# Side-chain changes in a minibinder against CbpM

A surface that mixes hydrophobic side chains with arginines poses a chemical problem: a binder must cover the nonpolar patches while leaving the charges paired or solvated. The helices of the chaperone modulatory protein CbpM from Rhodospirillales presented such a surface to a 94-residue minibinder.

Target sequence: MIGIEVVVGQLSGLTRQDLERWISNQWVRPDIDDGTYVFREIDFARVRLIQELRDELLVNEEALPVVLLLLDQLYDQRRKMRELCDALRRTAPDDLRRKLAQHLVQSAL

Starting binder, the initial working design: SFVRFALRLARAGPEEQFRITFRMGYRFGLSRDDFSLFVSFLNQAADYFDLFFGSEDNEDEAVEELQEIADDHPRLSRLLRRLERDHEREQARR

Predicted complex (target, then binder):
């Protein structure tokens, strides 16, 4: 876990002001420990994502919350599907698992 | 192998997955259809892995089966070989 100064130091082109604004907008939500921000590995990955959307994809500040919301919803659905697949692996009979795998292949490609 | 890279990317956290996937699509100049095909493959690989394998101990078997799926799809096979070359070239520049 790392502090805000380390995050800013590790990401070229990121200012502390930008990162504090993103926290204020709730685009990234680090923990607060004893009055200071604490970034876990997932929080750092989130900051990197926001920076790349802004700097590489040129998503303007007004569109960032919309893009982040849509990405969050997309990956929440991906997570639920992955959890369902994993649960089926542990509990479903082999014949059902094969039928589902065949359906996934047919529908995706 | 590139299929192993793709499987690990498909299983990564969402922030890293989107960031790397988009970078590959944008930086390598993929058409919209090719980009869509790559994303579909990543999603299928993740679901297939979770449904049949579910652990790193099974990664080699999963990679082998995913490679067979890709080899049976000529356009996907060609796309994955292109992405492998471009990805290796980008990694070498570091």
């Amino acid at each position: 876990m790392i502090g805000i100064e380390v995050v800013v130091g590790q990401l070229s082109g990121l200012t502390r002001q930008d990162l504090e604004r993103w926290i204020s907008n709730q685009w990234v939500r680090p923990d607060i420990d004893d009055g200071t921000y604490v970034f876990r590995e997932i929080d750092f990955a989130r900051v990197r994502l926001i920076q790349e959307l802004r700097d590489e994809l040129l998503v303007n500040e007004e569109a960032l919350p919309v893009v982040l919301l849509l990405l969050d919803q997309l990956y929440d659905q991906r997570r639920k599907m992955r959890e369902l697949c994993d649960a089926l692996r542990r509990t479903a009979p082999d014949d059902l698992r094969r039928k589902l795998a065949q359906h996934l292949v047919q529908s995706a490609l | 192998s590139f299929v192993r890279f793709a499987l690990r990317l498909a299983r990564a956290g969402p922030e890293e997955q989107f960031r790397i996937t988009f970078r590959m699509g944008y930086r390598f100049g993929l058409s919209r259809d090719d980009f869509s095909l790559f994303v579909s493959f990543l999603n299928q690989a993740a679901d297939y892995f979770d449904l049949f394998f579910g652990s790193e101990d099974n990664e080699d078997e999963a990679v082998e089966e995913l490679q067979e799926i890709a080899d049976d799809h000529p356009r996907l096979s060609r796309l994955l070989r292109r992405l492998e070359r471009d990805h290796e070239r980008e990694q070498a520049r570091r």

All structures and binding effects came from a computer model's assessment of the interface, not from measurement.

## F18Y

With F18Y in binder helix 2, predicted affinity was higher. The ring still lay against target L71 and Y75, though no longer L49, and the added hydroxyl hydrogen-bonded to their backbone. Gaining a polar anchor while keeping an aromatic ring probably explained the benefit. This became the working design.

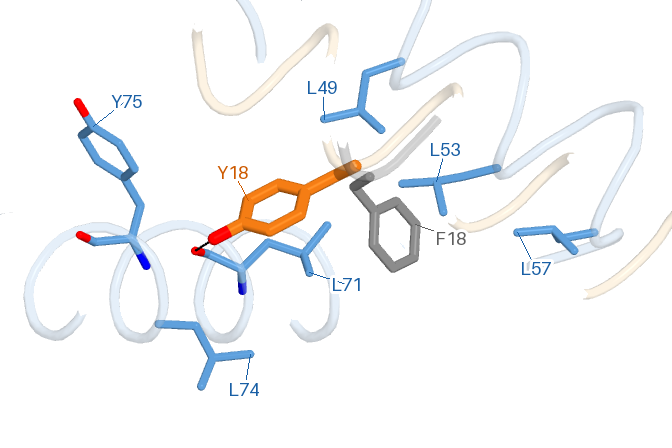
F18Y, with the old side chain gray, the new one orange, and target L49, L53, L57, L71, L74 and Y75 blue. These views use one predicted model apiece and draw its polar contacts as dashes; some don't hold up in repeat predictions, and the text doesn't count them.

## A46W+I69A

The calculation strongly disfavored A46W+I69A. Binder A46 had rested against target R82, and I69 against target V105, but the variant could not be placed reliably. Crowding by tryptophan or lost isoleucine packing may have been responsible. Neither change was kept.

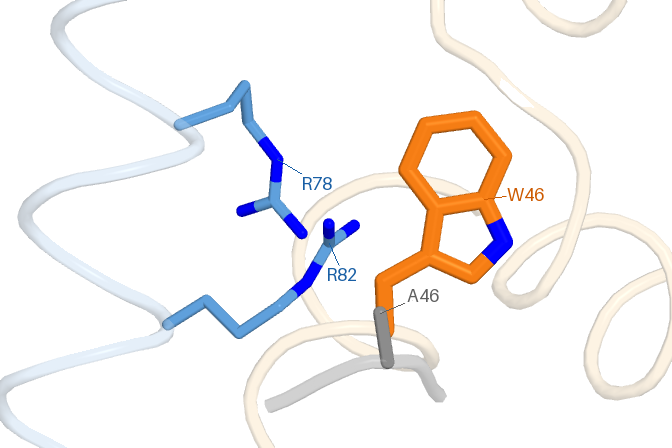
A46W beside target R78 and R82.

## Y26E+S40N

Predicted affinity was much lower with Y26E+S40N, and the pair was dropped. Binder Y26 had covered target L57, while S40 had grazed target A108. No dependable binding geometry emerged, although glutamate would plausibly be a poor partner for leucine.

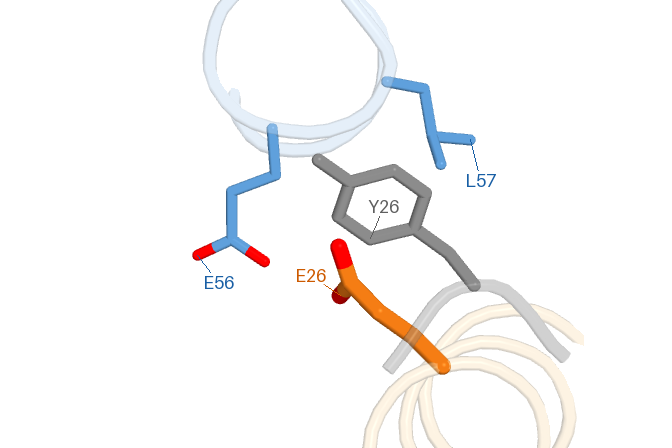
Y26E near target E56 and L57.

## D50P+L76Y

D50P+L76Y was predicted to destabilize the complex greatly and was set aside. Binder D50 had formed a salt bridge with target R82 and a backbone hydrogen bond to target R89; L76 had contacted target L109. Proline may have distorted helix 3, but the new arrangement was too uncertain to tell.

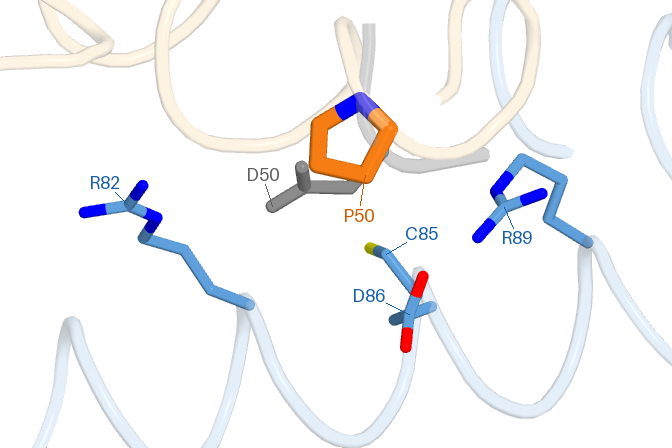
D50P among target R82, C85, D86 and R89.

## P14G+F53Y

P14G+F53Y left predicted affinity about the same. Glycine gave up most of proline's contact with target Y75, while either ring at binder position 53 only brushed target R89. Neither position appeared to gain much, and the working design stood.

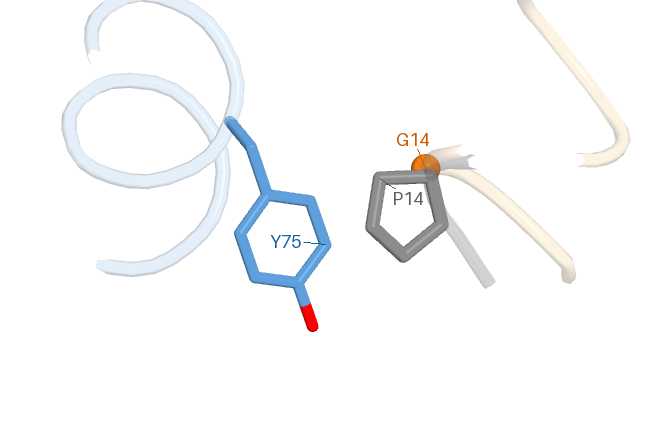
P14G next to target Y75.

## E15Y+F52L

E15Y+F52L was strongly favored by the calculation. Binder Y15 exchanged a salt bridge with target R46 for a hydrogen bond, kept the packing against target A45, R46 and L49, and reached I42. Nearby, binder E16 gained a salt bridge with target R48. Leucine retained phenylalanine's contacts with target R97, R98 and A101. Broader nonpolar coverage by tyrosine was a plausible explanation, although neither change was tested alone. Both entered the working design.

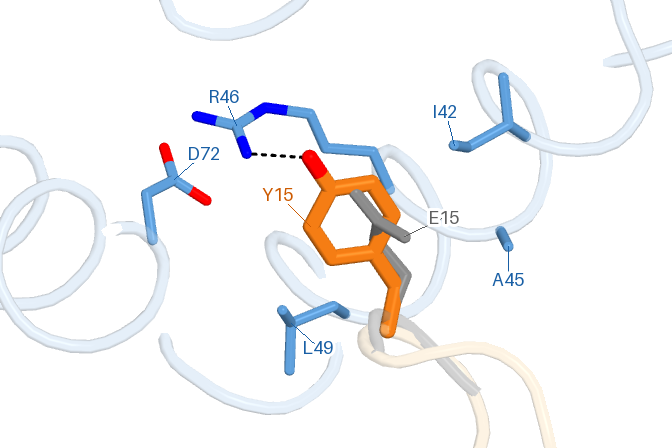
E15Y with target I42, A45, R46, L49 and D72.

## R11M+I69V

The calculation was essentially indifferent to R11M+I69V. Methionine replaced a positive charge near target R82 with a packing contact, and valine still touched target V105. Removing the apparent repulsion brought no net benefit in this pair, which was not retained.

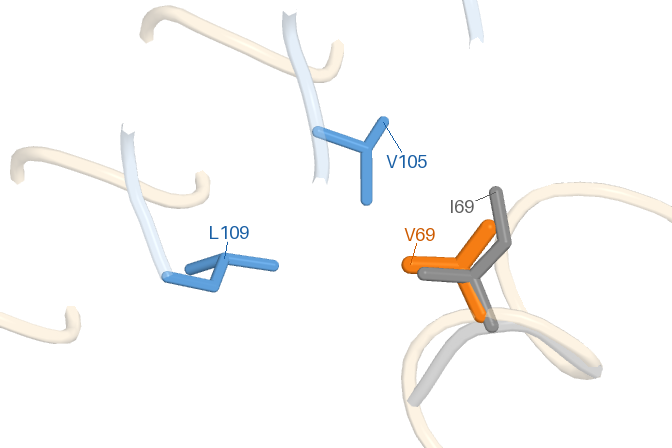
I69V beside target V105 and L109.

## L51F+L52Y

With L51F+L52Y, predicted affinity was far lower, so both leucines stayed. Binder F51 still met target C85, L88, L100 and A101, but Y52 lost contact with A101, and the distant binder Y18 lost its packing against target Y75. The larger rings may have altered how the binder sat.

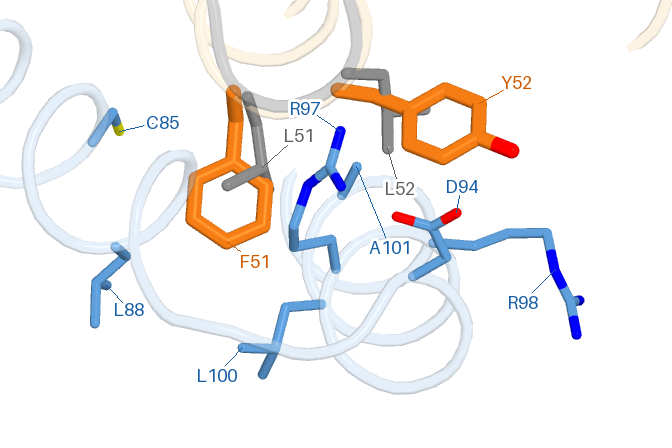
L51F+L52Y among target C85, L88, D94, R97, R98, L100 and A101.

## Y48L+I69W

Y48L+I69W made little difference to predicted stability and was not adopted. Binder L48 kept contact with target A101 but lost V105, which tryptophan touched as isoleucine had. Position 69 apparently had room for a large side chain.

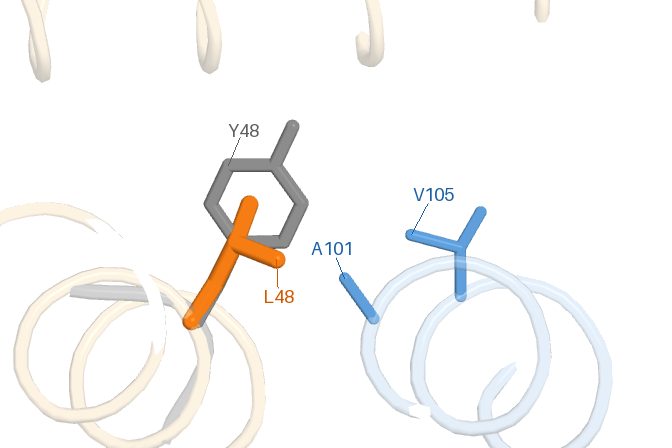
Y48L near target A101 and V105.

## R19M+D47E

R19M+D47E was disfavored by the calculation and discarded. Methionine removed a like charge near target R48 but lost contact with target L49. Binder E47, one methylene longer than aspartate, no longer formed the salt bridge with target R78, and binder E16 lost its bridge to target R48. These missing ion pairs may have outweighed any relief of repulsion.

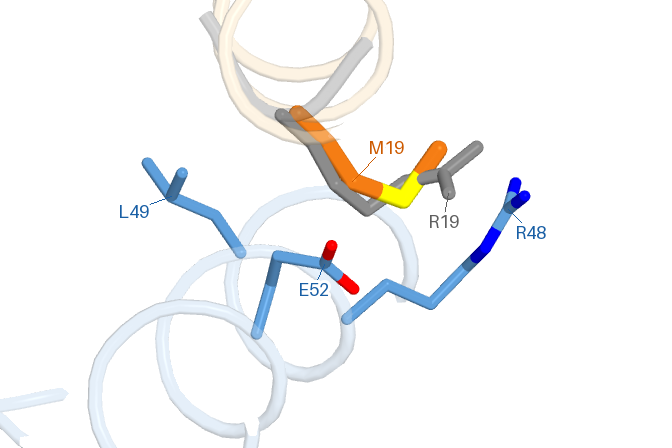
R19M with target R48, L49 and E52.

## F53D

F53D was predicted to destabilize the complex severely, and phenylalanine was retained. The ring had scarcely reached target R89, whereas D53 hydrogen-bonded to it through the binder backbone. Elsewhere, binder Y18 lost packing against target Y75, but the local contacts did not explain so large a penalty.

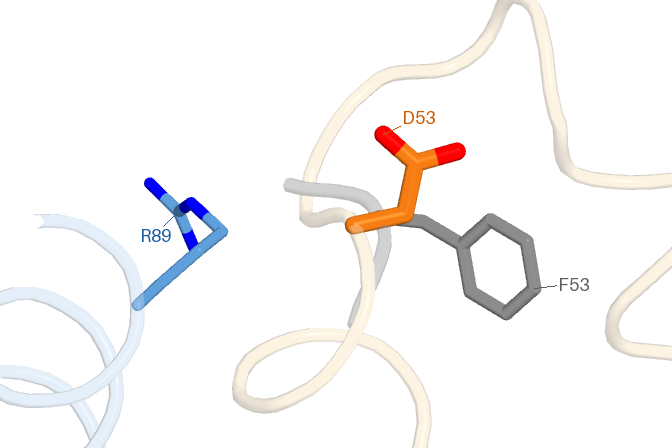
F53D beside target R89.

## N43D

Predicted affinity was about level after N43D. Aspartate replaced a side-chain hydrogen bond to target R78 with a salt bridge, preserving the packing and backbone bond. The cost of desolvating a charge may have offset the attraction. The working design kept asparagine.

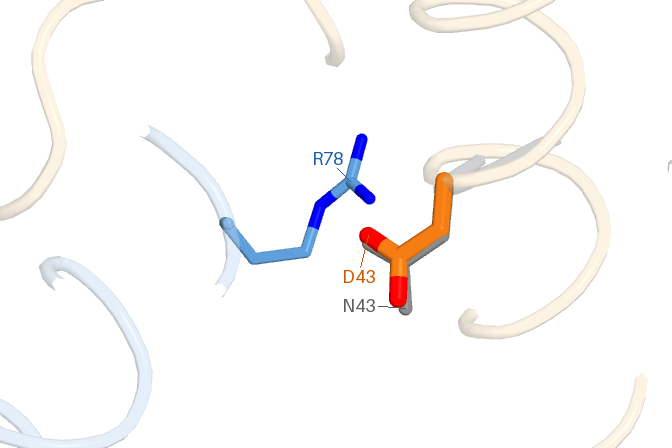
N43D next to target R78.

## L51K

L51K gave much lower predicted affinity and was rejected. Leucine had nestled among target C85, L88, L100 and A101. Lysine lay against target R82 and C85 instead, and the binder shifted, probably because the nonpolar pocket could not accommodate a charge.

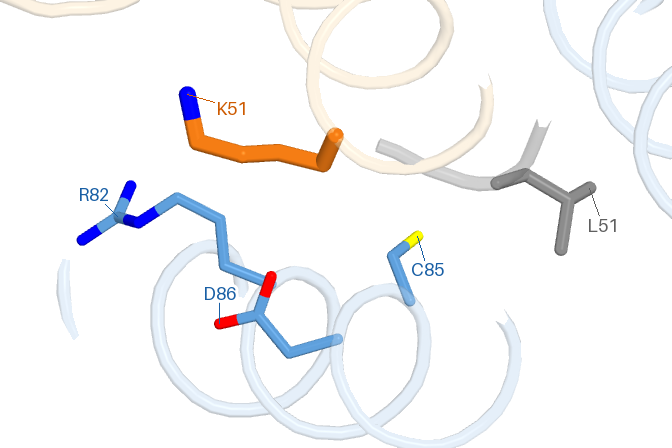
L51K near target R82, C85 and D86, with the old binder overlaid on the new pose.

## R27K+S40D

R27K+S40D was roughly neutral in the calculation. Lysine lost arginine's marginal contact with target E56, while aspartate settled more closely against target A108. Both positions seemed peripheral, and neither change was carried forward.

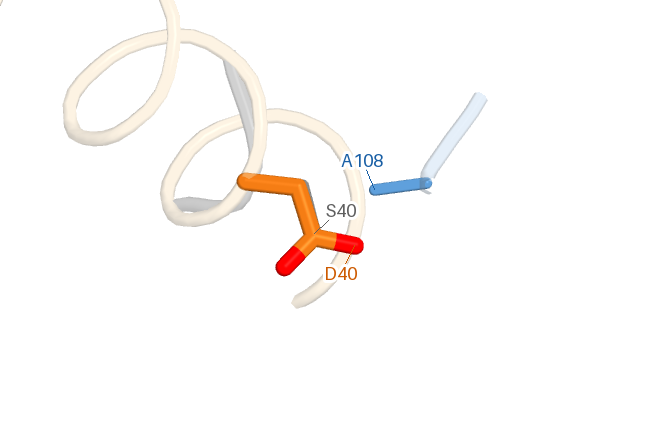
S40D beside target A108.

## Q44M+D50S

Q44M+D50S was predicted to stabilize the complex. Methionine added target L104 to glutamine's contacts with V105 and A108, consistent with a nonpolar chain suiting this hydrophobic patch. Serine gave up the salt bridge with target R82 but kept the backbone hydrogen bond to target R89. Their separate contributions were unresolved, and both joined the working design.

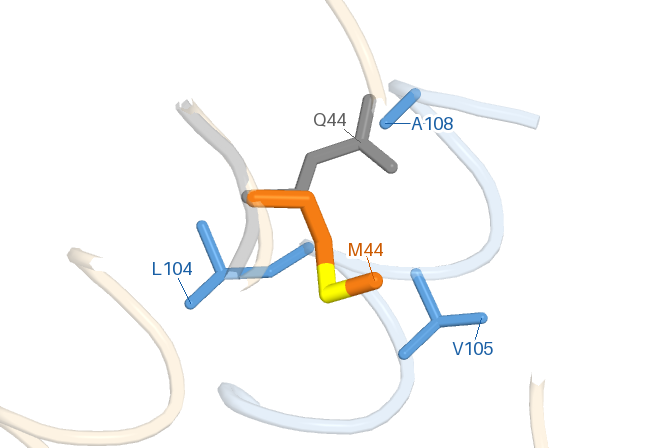
Q44M with target L104, V105 and A108.

## L51G+I69M

The calculation heavily disfavored L51G+I69M, and it was not kept. Methionine preserved the contact with target V105, but glycine vacated the pocket around target L88 and L100 and only skimmed R89. Lost packing and a more flexible helix were likely causes, though the glycine change was not isolated.

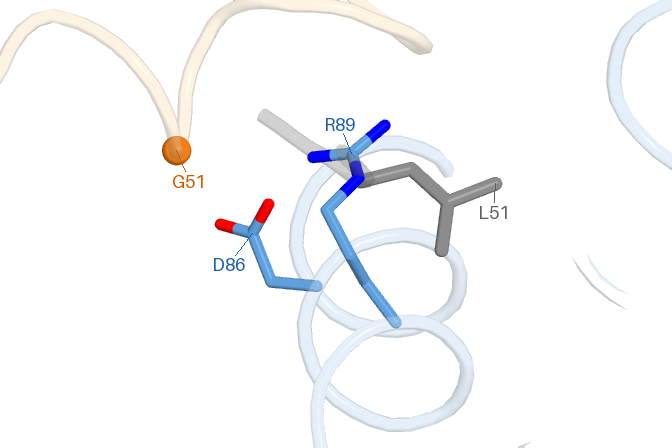
L51G near target D86 and R89, with the old binder superimposed on the new pose.

## F18Y+E15Y+F52L+Q44M+D50S

The best design combined these five changes. Its predicted affinity was far higher than that of the start, and its interface was modelled with confidence.

Final sequence: SFVRFALRLARAGPYEQYRITFRMGYRFGLSRDDFSLFVSFLNMAADYFSLLFGSEDNEDEAVEELQEIADDHPRLSRLLRRLERDHEREQARR

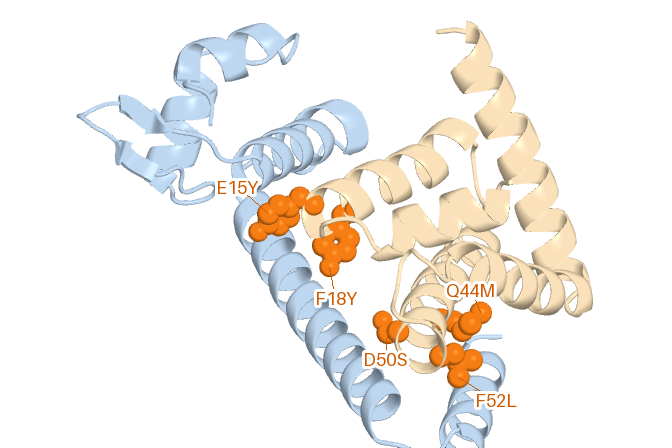
The whole final complex, with the target pale blue, the binder pale orange and side chains that differ from the start as orange spheres.

## What the predictions favored

Binder helices 2 and 3 carried most of the interface. On helix 2, the predictions favored tyrosine at position 18 and, as part of a pair, at 15; each combined packing with hydrogen bonding, beside the hydrophobic contacts of F22. On helix 3, they favored leucine at 51 and, within paired changes, nonpolar M44 and L52 and the small S50. Target R78 was met by binder D47 and by either asparagine or aspartate at 43, while binder position 69 appeared to tolerate hydrophobic side chains of different sizes.

The clearest changes to avoid were lysine at binder position 51 and aspartate at 53. Pairs that put glycine or an aromatic ring at 51, tryptophan at 46, proline at 50, or glutamate at 26 or 47 were also disfavored. Despite the target's many arginines, the predictions favored well-fitted packing and hydrogen bonds over added negative charge.